# Mutating a nanobody against a bacterial GIY-YIG nuclease family protein

The starting design is a 121-residue nanobody (VHH) modelled against a bacterial GIY-YIG nuclease family protein. All structures and binding changes described here are computational predictions, not experimental observations.

Target sequence: MVPCSPSVRPVRLDCVHRCCDRVFQVSDKYYVYILRAIGDPDRTYMGLTTDVDRRIAEHNSGSQMHTKRYVPWELLTYVVFSEKRKATDFEKYLKSSSGRAFMKKRLL

Starting nanobody sequence: QVQLQESGGGLEQPGGSLRLSCATSGVTLSTWVMGWYRQAPGKQRELVATFRPNGDTNYADFVEGRFTISRDNAKNTVYLQMNGLRPEDTAVYYCHAFNQGGSPFRPENYWGQGTQVTVSS

This is the structural model for those sequences.
């Protein structure tokens, strides 16, 4: 029996078994994340990415104009969506007055 | 094991200078965010300066060009050159090392024991 594991990321052309094709169909995930500055705990930053590890590392490298002043940042939380539109809608919501109130009460 | 050891603090006159050193072990200075923070009695700890993986530095507004953070990768040491000292700079100064690590929820965060800087009024 050949196990089908989604943890394996083979090149699509290398797979000779139908089970491996199903492994290749992992869809992208969309992360709305919230950072807090370690040196200024009242300062937060919110963003959207498909790769939260890489994006946080970019912020903490000092290369990102909006966040470089307050490096280093720690991740407080993120919300993951399967659909990009839902992620972008949630990001817009969190930037609204009602969304910021929700964020302060429930996410921070 | 990460270790951070500050030195170079002391008593100074207003307008004087001090150079703080942070000897590190277990830290990769080229990829970690290094920083200096300070805490005066009864106050919250506040950021003074950072040295970032991309080589850039950043300073709190109150520094006003008087302090310079630097590093010596060969000696595994981070410095804070403090010029134009003022009585309000009186605080314990802490070295800080930060690495995001492999997980965004498990960053590596280390603090030194601090070195006292006192500027007489």
């Amino acid at each position: 029996m050949v196990p089908c594991s989604p943890s394996v990321r083979p090149v699509r052309l290398d797979c000779v078994h139908r089970c491996c094709d199903r492994v290749f169909q992992v869809s992208d995930k969309y992360y709305v994340y919230i950072l807090r500055a370690i040196g200024d705990p009242d300062r937060t930053y919110m963003g959207l990415t498909t790769d939260v590890d890489r994006r946080i590392a970019e912020h903490n490298s000092g290369s990102q104009m909006h966040t470089k002043r307050y490096v280093p940042w720690e991740l407080l939380t993120y919300v993951v969506f399967s659909e990009k539109r839902k992620a972008t809608d949630f990001e817009k919501y969190l930037k609204s007055s009602s969304g910021r109130a929700f964020m302060k009460k429930r996410l921070l | 094991q990460v270790q951070l050891q500050e030195s170079g603090g002391g008593l100074e006159q207003p307008g004087g200078s001090l150079r703080l050193s942070c000897a590190t072990s277990g830290v990769t200075l080229s990829t970690w965010v290094m920083g200096w923070y300070r805490q005066a009695p009864g106050k919250q700890r506040e950021l003074v300066a950072t040295f970032r993986p991309n080589g850039d530095t950043n300073y709190a507004d109150f520094v006003e060009g008087r302090f310079t953070i630097s590093r010596d990768n060969a000696k595994n040491t981070v410095y804070l050159q403090m010029n134009g000292l003022r009585p309000e700079d009186t605080a314990v100064y802490y070295c800080h090392a930060f690495n995001q690590g492999g997980s965004p929820f498990r960053p590596e965060n280390y603090w030194g024991q601090g070195t006292q800087v006192t500027v007489s009024s």

Residues are numbered sequentially along each chain, not by an antibody scheme. The nanobody's CDR3 lies across a target helix and the neighbouring strand residues. Its Gln100 rests against target Ile56, Pro104 against Asp53 and Leu75, and Phe105 against Leu75, Thr77 and Tyr78. Nanobody His96 and Phe98 meet target Ile38, and Phe98 also reaches Asn60 and Pro72.

Much of the remaining interface involves target loops. CDR1 Val33 sits against Val71 and Pro72, and framework Tyr37 against Gly39. In CDR2, Pro53 contacts target Ser61, while Arg52 lies along Gly62, Lys68 and Val71 and hydrogen bonds to the Lys68 backbone. Target Arg69 is held by a hydrogen bond from nanobody Asn58 to its backbone and by a salt bridge with framework Asp61.

Each candidate is made from, and compared with, the best design so far, called the reference.

Candidate 1. Mutating phenylalanine 105 to leucine in CDR3 leaves predicted affinity about the same. The phenyl ring covers target Leu75, Thr77 and Tyr78, whereas leucine only grazes Leu75 and Tyr78. Contact with target Ile56 passes from nanobody Gln100 to Pro104. A smaller hydrophobic residue seems acceptable on this strand, but it brings no advantage, and Phe105 stays.

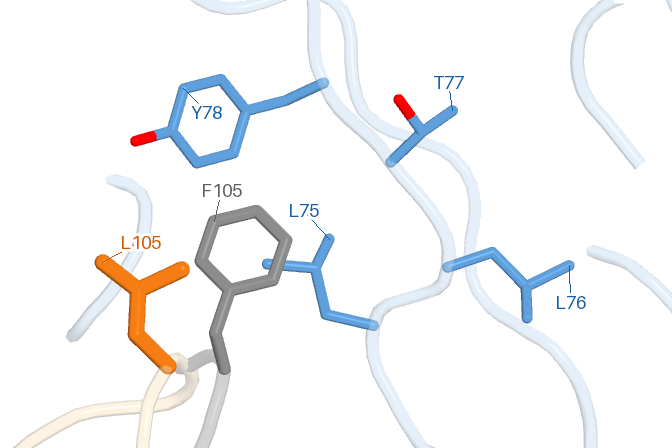
Phenylalanine 105 to leucine beside target Leu75, Thr77 and Tyr78, with the old side chain in gray, the new one in orange and the target's residues in blue. Here and below, any dashes link polar atoms that lie close in one sampled model; the description keeps to bonds found in a majority of the models.

Candidate 2. With threonine 50 to isoleucine in CDR2, predicted affinity decreases. Thr50 lies just at the edge of target Val71 and Pro72, and with isoleucine the model cannot place the nanobody reliably. Adding a hydrophobic group next to these nonpolar residues might look attractive, but the site may lack room or may prefer a hydroxyl. Either reason is tentative without a dependable structure. The mutation is dropped.

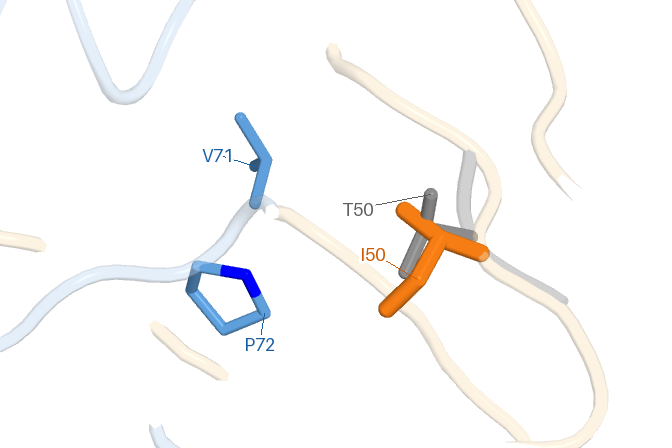
Threonine 50 to isoleucine, with target Val71 and Pro72.

Candidate 3. Asparagine 58 to tryptophan in CDR2 is combined with glutamine 100 to phenylalanine and phenylalanine 105 to valine in CDR3, and the nanobody is predicted to bind much more weakly. The original residues contact target Arg69, Ile56 and the strand around Leu75, respectively. No trustworthy binding geometry emerges for their replacements. Two polar side chains become bulky aromatics while a third position loses its ring, and the damage cannot be assigned to any one change. None is kept.

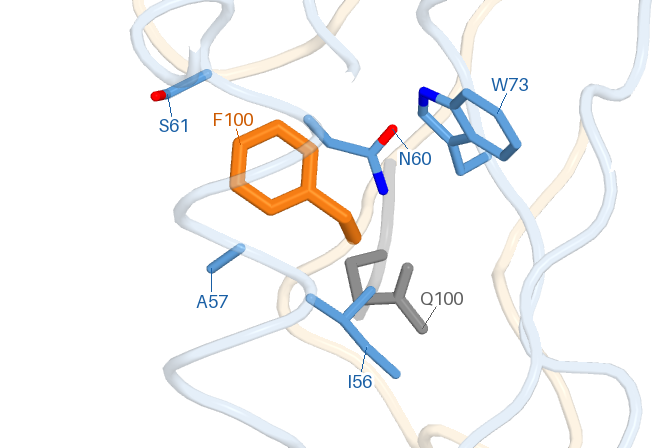
Glutamine 100 to phenylalanine, with target Ile56, Ala57, Asn60, Ser61 and Trp73.

Candidate 4. Proline 104 to valine in CDR3 makes no appreciable difference to predicted affinity. Valine retains proline's contacts with target Asp53 and Leu75, adds Val52 and Ile56, and hydrogen bonds to Asp53 through its own backbone. Replacing proline frees a backbone NH, which probably explains that bond. It also loosens the loop, a cost that may offset the new contacts. The reference is unchanged.

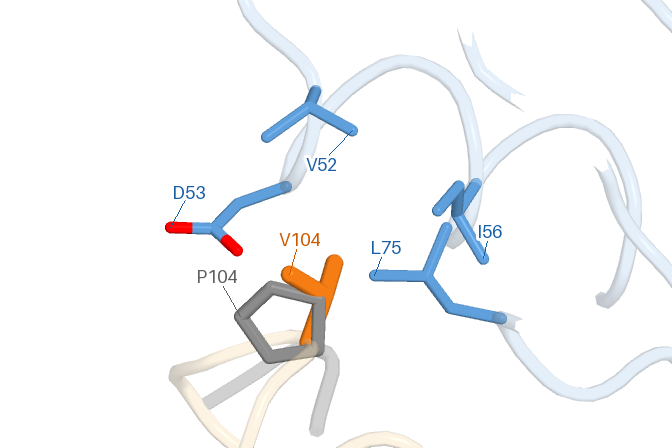
Proline 104 to valine, with target Val52, Asp53, Ile56 and Leu75.

Candidate 5. Three CDR2 mutations, arginine 52 to tyrosine, asparagine 54 to serine and asparagine 58 to glutamine, together leave predicted binding roughly level. Tyr52 reproduces arginine's contacts, including the hydrogen bond to the target Lys68 backbone, and adds Ser61. Ser54, like the asparagine before it, only skims the target. Gln58 stays against target Arg69 but loses the hydrogen bond to its backbone, and nanobody Gln100 leaves target Ile56. Gains and losses may cancel, and the set is not carried forward.

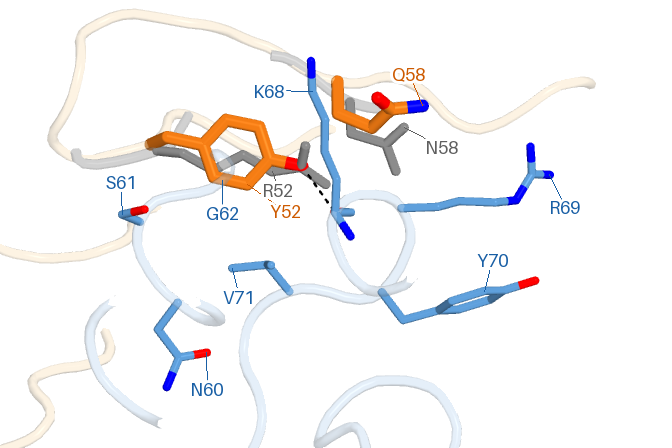
Arginine 52 to tyrosine and asparagine 58 to glutamine, with target Ser61, Gly62, Lys68, Arg69 and Val71.

Candidate 6. Predicted affinity holds steady for asparagine 58 to histidine in CDR2. Histidine lies against target Arg69 and hydrogen bonds to its backbone, just as asparagine does. Both side chains offer an NH donor at a similar reach, which plausibly makes them interchangeable here. Asn58 remains.

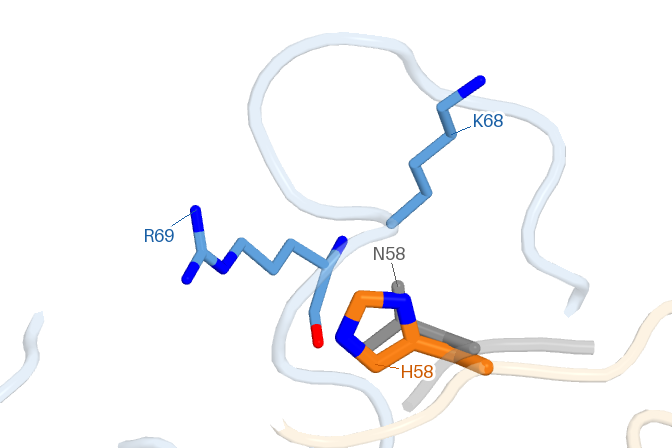
Asparagine 58 to histidine, with target Lys68 and Arg69.

Candidate 7. When CDR2 carries arginine 52 to lysine, predicted affinity increases. Lysine keeps the contacts with target Gly62 and Val71 and the hydrogen bond to the Lys68 backbone, although it no longer lies along Lys68. Elsewhere, framework Leu47 meets target Gly39, and nanobody Thr50 hydrogen bonds to the Val71 backbone. The charge is unchanged, so the benefit may come from a slimmer side chain letting its neighbours settle against the target. This candidate becomes the reference.

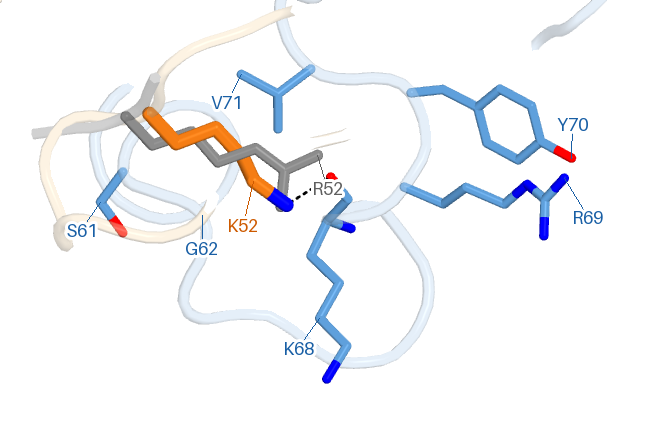
Arginine 52 to lysine, with target Gly62, Lys68, Arg69 and Val71.

Candidate 8. Threonine 50 to isoleucine and aspartate 56 to arginine in CDR2, with serine 103 to isoleucine in CDR3, sharply decrease predicted affinity. In the reference, Thr50 bonds to the target Val71 backbone, Asp56 brushes Gly62, and Ser103 has no persistent contact. The mutant's placement is too uncertain to read. Isoleucine cannot make threonine's side-chain hydrogen bond and is already unfavorable alone in candidate 2. Arg56 could also be repelled by target Lys68 and Arg69, though its effect is not isolated. All three are discarded.

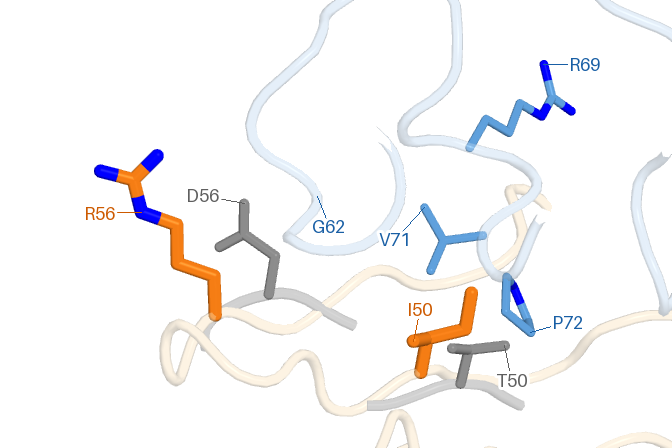
Threonine 50 to isoleucine and aspartate 56 to arginine, with target Gly62, Arg69, Val71 and Pro72.

Candidate 9. The CDR1 mutation valine 33 to isoleucine is predicted to make the nanobody bind more weakly. Isoleucine remains against target Val71 and Pro72 and extends to Asn60. Nanobody Tyr37 gains contact with target Ile38, Leu47 forms a backbone hydrogen bond with Gly39, and Gln100 bonds to Asn60. CDR2, however, loses the Thr50 bond to target Val71, along with the Pro53 contact and Asn54 backbone bond to target Ser61. The extra carbon appears to shift the nanobody at CDR2's expense, so Val33 is retained.

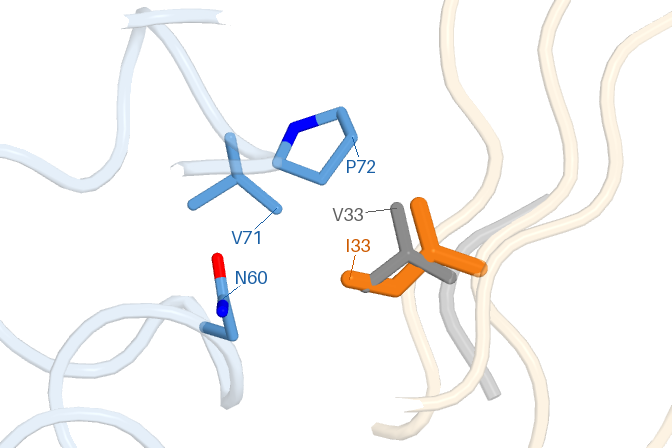
Valine 33 to isoleucine, with target Asn60, Val71 and Pro72.

Candidate 10. Asparagine 54 to alanine in CDR2 joins phenylalanine 98 to leucine and proline 104 to leucine in CDR3, giving a large decrease in predicted affinity. In the reference, Asn54 hydrogen bonds to the backbone of target Ser61 and Gly62, Phe98 rests on Ile38 and Pro72, and Pro104 meets Asp53 and Leu75. The model finds no convincing arrangement for the mutant. Losing an amide, losing a ring or crowding the target helix could each contribute. The reference stands.

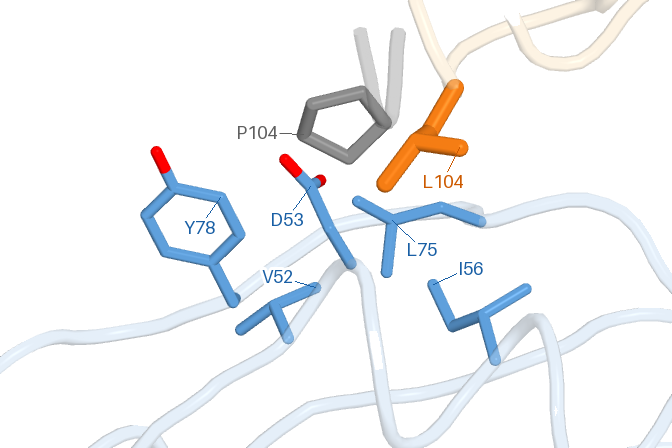
Proline 104 to leucine, with target Val52, Asp53, Ile56, Leu75 and Tyr78.

Candidate 11. With lysine 52 to leucine in CDR2, the nanobody is predicted to bind more tightly. Leucine gives up the contact with target Gly62 and the bond to the Lys68 backbone, keeping only Val71, and Thr50 loses its hydrogen bond as well. In exchange, nanobody Asp56 forms a salt bridge with target Lys68, and Asn58 bonds to that residue's backbone. A neutral, hydrophobic side chain probably suits Val71 while removing a positive charge near Lys68, leaving the neighbours free to engage it. Leu52 is carried into the new reference.

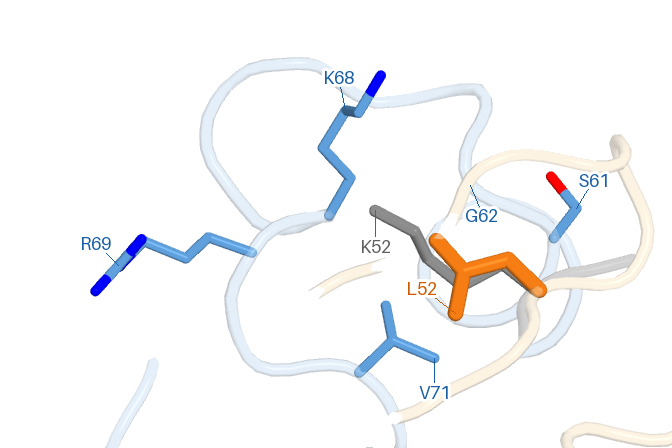
Lysine 52 to leucine, with target Gly62, Lys68, Arg69 and Val71.

Candidate 12. Predicted affinity falls steeply with asparagine 58 to aspartate and tyrosine 59 to glutamine in CDR2, plus histidine 96 to tryptophan in CDR3. Asp58 gains a salt bridge with target Arg69 but loses the bonds to the Lys68 and Arg69 backbone, as expected if those need a donor. Position 59 hardly reaches Arg69 in either form. Trp96 contacts target Pro72 instead of Ile38, while nanobody Val33 loses Pro72 and Tyr37 loses Gly39. The large indole may displace these neighbours, but the effects cannot be separated. The set is dropped.

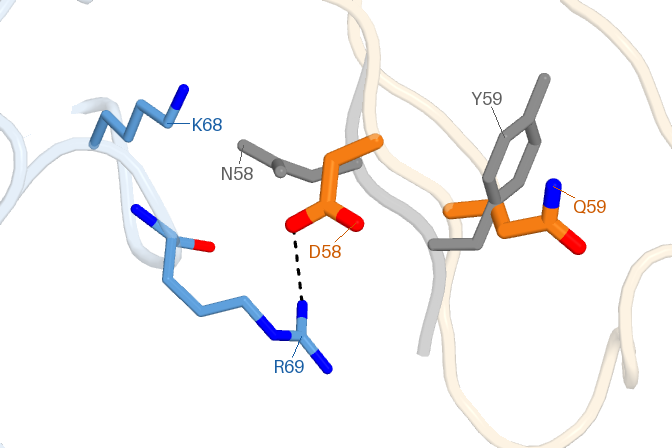
Asparagine 58 to aspartate and tyrosine 59 to glutamine, with target Lys68 and Arg69.

Candidate 13. Threonine 31 to arginine in CDR1, serine 103 to histidine in CDR3 and proline 104 to alanine next to it together increase predicted affinity. Position 31 makes no lasting contact before or after, and His103 only just reaches target Asp53. Ala104 keeps Asp53, trades Leu75 for Val52 and Ile56, and bonds to Asp53 through its backbone. Nanobody Gln100 gains target Ala57, and Phe105 gains Leu76. A small residue at 104 may let CDR3 sit closer. However, valine makes a similar bond in candidate 4 without benefit, and alanine is not tested alone. All three mutations enter the reference.

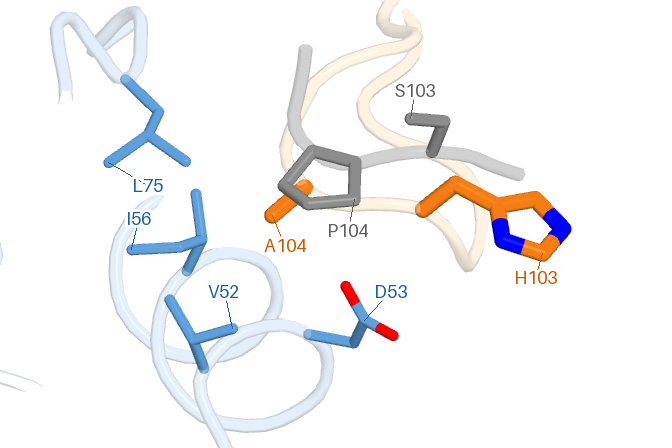
Proline 104 to alanine and serine 103 to histidine, with target Val52, Asp53, Ile56 and Leu75.

Candidate 14. Changing aspartate 56 to tyrosine in CDR2 has little effect on predicted affinity. The salt bridge with target Lys68 gives way to contact between the ring and that lysine, and nanobody Leu52 picks up target Gly62. Aromatic contact seems able to compensate for the charge pair, which is therefore probably not essential. Asp56 stays.

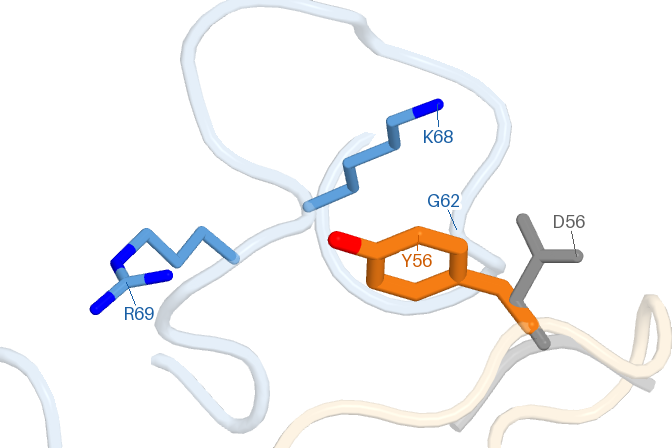
Aspartate 56 to tyrosine, with target Gly62, Lys68 and Arg69.

Candidate 15. Tyrosine 59 to asparagine in CDR2 is predicted to bind about as well as the reference. Tyrosine has only a glancing contact with target Arg69, while Asn59 hydrogen bonds to it through the nanobody backbone. That bond does not use the new side chain, whose identity may matter little here. The mutation is not adopted.

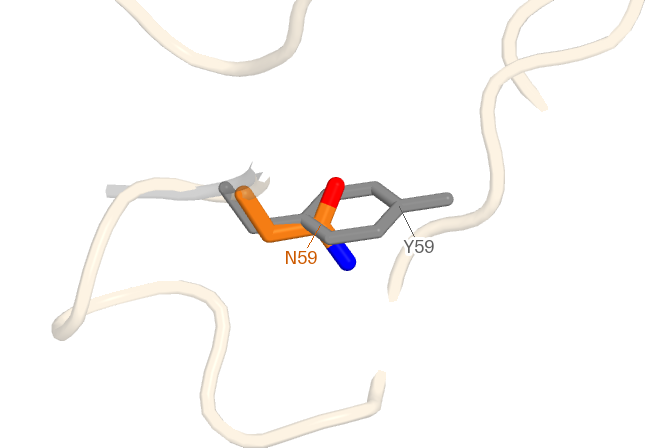
Tyrosine 59 to asparagine, with no target residue near enough to be drawn.

Candidate 16. Combining leucine 52 to isoleucine and asparagine 54 to isoleucine in CDR2 with phenylalanine 98 to tyrosine in CDR3 greatly decreases predicted affinity. Ile52 spreads beyond target Val71 to Ser61, Gly62 and Lys68. Ile54 still touches Gly62 but cannot make asparagine's bond to its backbone. Tyr98 keeps target Ile38 and Pro72, loses Asn60 and bonds to the Trp73 backbone. Meanwhile, nanobody Ala104 loses target Val52 and Ile56. The new contacts may come at the cost of CDR3's fit on the helix, though no single mutation can be blamed. None is kept.

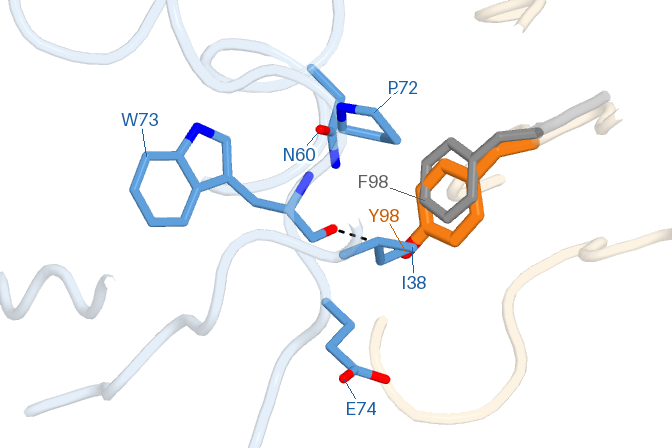
Phenylalanine 98 to tyrosine, with target Ile38, Asn60, Pro72 and Trp73.

Candidate 17. With leucine 52 to tyrosine and proline 53 to alanine in CDR2, and phenylalanine 105 to glycine in CDR3, the nanobody is predicted to bind far more weakly. Tyr52 adds target Ser61, Gly62 and Lys68 to the Val71 contact and bonds to the Lys68 backbone. Ala53 loosens proline's contact with Ser61, and Gly105 leaves the stretch from Leu75 to Tyr78 altogether. Nanobody Asn54 switches from target Gly62 to Ser61, Phe98 gains Trp73 and Glu74, and Leu47 loses Gly39. Uncovering the strand is a plausible cause, since Tyr52 is tolerated in candidate 5, but this is not isolated. The reference is unchanged.

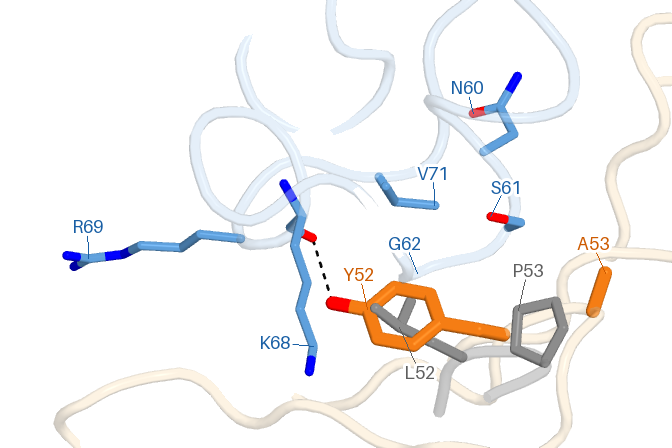
Leucine 52 to tyrosine and proline 53 to alanine, with target Ser61, Gly62, Lys68 and Val71.

The best design overall is candidate 13, which differs from the start by threonine 31 to arginine, arginine 52 to leucine, serine 103 to histidine and proline 104 to alanine. It is predicted to bind far more tightly than the starting nanobody, and its interface is modelled with confidence.

Final nanobody sequence: QVQLQESGGGLEQPGGSLRLSCATSGVTLSRWVMGWYRQAPGKQRELVATFLPNGDTNYADFVEGRFTISRDNAKNTVYLQMNGLRPEDTAVYYCHAFNQGGHAFRPENYWGQGTQVTVSS

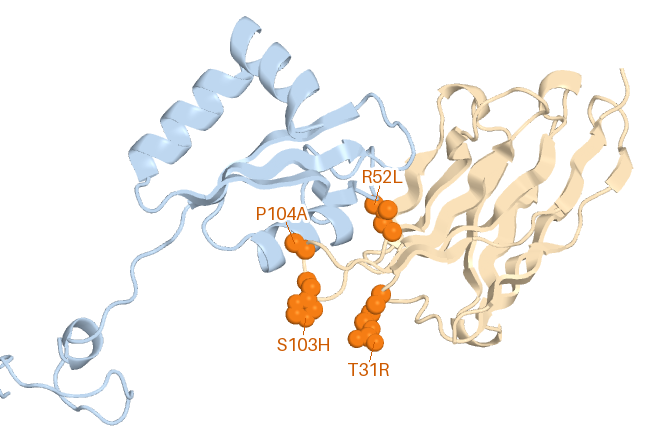
The whole final complex, with the target in pale blue, the nanobody in pale orange and the side chains that differ from the start as orange spheres.

For this target, the predictions favor modestly sized side chains around its Val71 and Pro72: valine at nanobody position 33, threonine at 50 and leucine at 52. Polar partners suit the target's basic Lys68 and Arg69. Nanobody position 58 appears to need a hydrogen bond donor for their backbone, Asp61 pairs with Arg69, and position 56 accepts either aspartate or tyrosine against Lys68. Nanobody Pro53 and Asn54 hold target Ser61 and Gly62, while framework Tyr37 and Leu47 cover Gly39.

In CDR3, the favored arrangement has Phe98 against target Ile38, Asn60 and Pro72, with Gln100 on the helix and bonded to Asn60. Position 104 is small, with its backbone available to target Asp53, although the evidence for it comes alongside Arg31 and His103. A hydrophobic side chain at 105, phenylalanine or leucine, faces the target strand around Leu75.

The predictions argue against isoleucine at nanobody positions 33 and 50, and prefer leucine to a positive charge at 52. Less certainly, because these changes occur only in combinations, they discourage tryptophan at 58 or 96, a nonpolar residue at 54, replacing Phe98, and removing the side chain at 105. An added contact is not enough in itself: the favored changes also improve how neighbouring residues meet the target.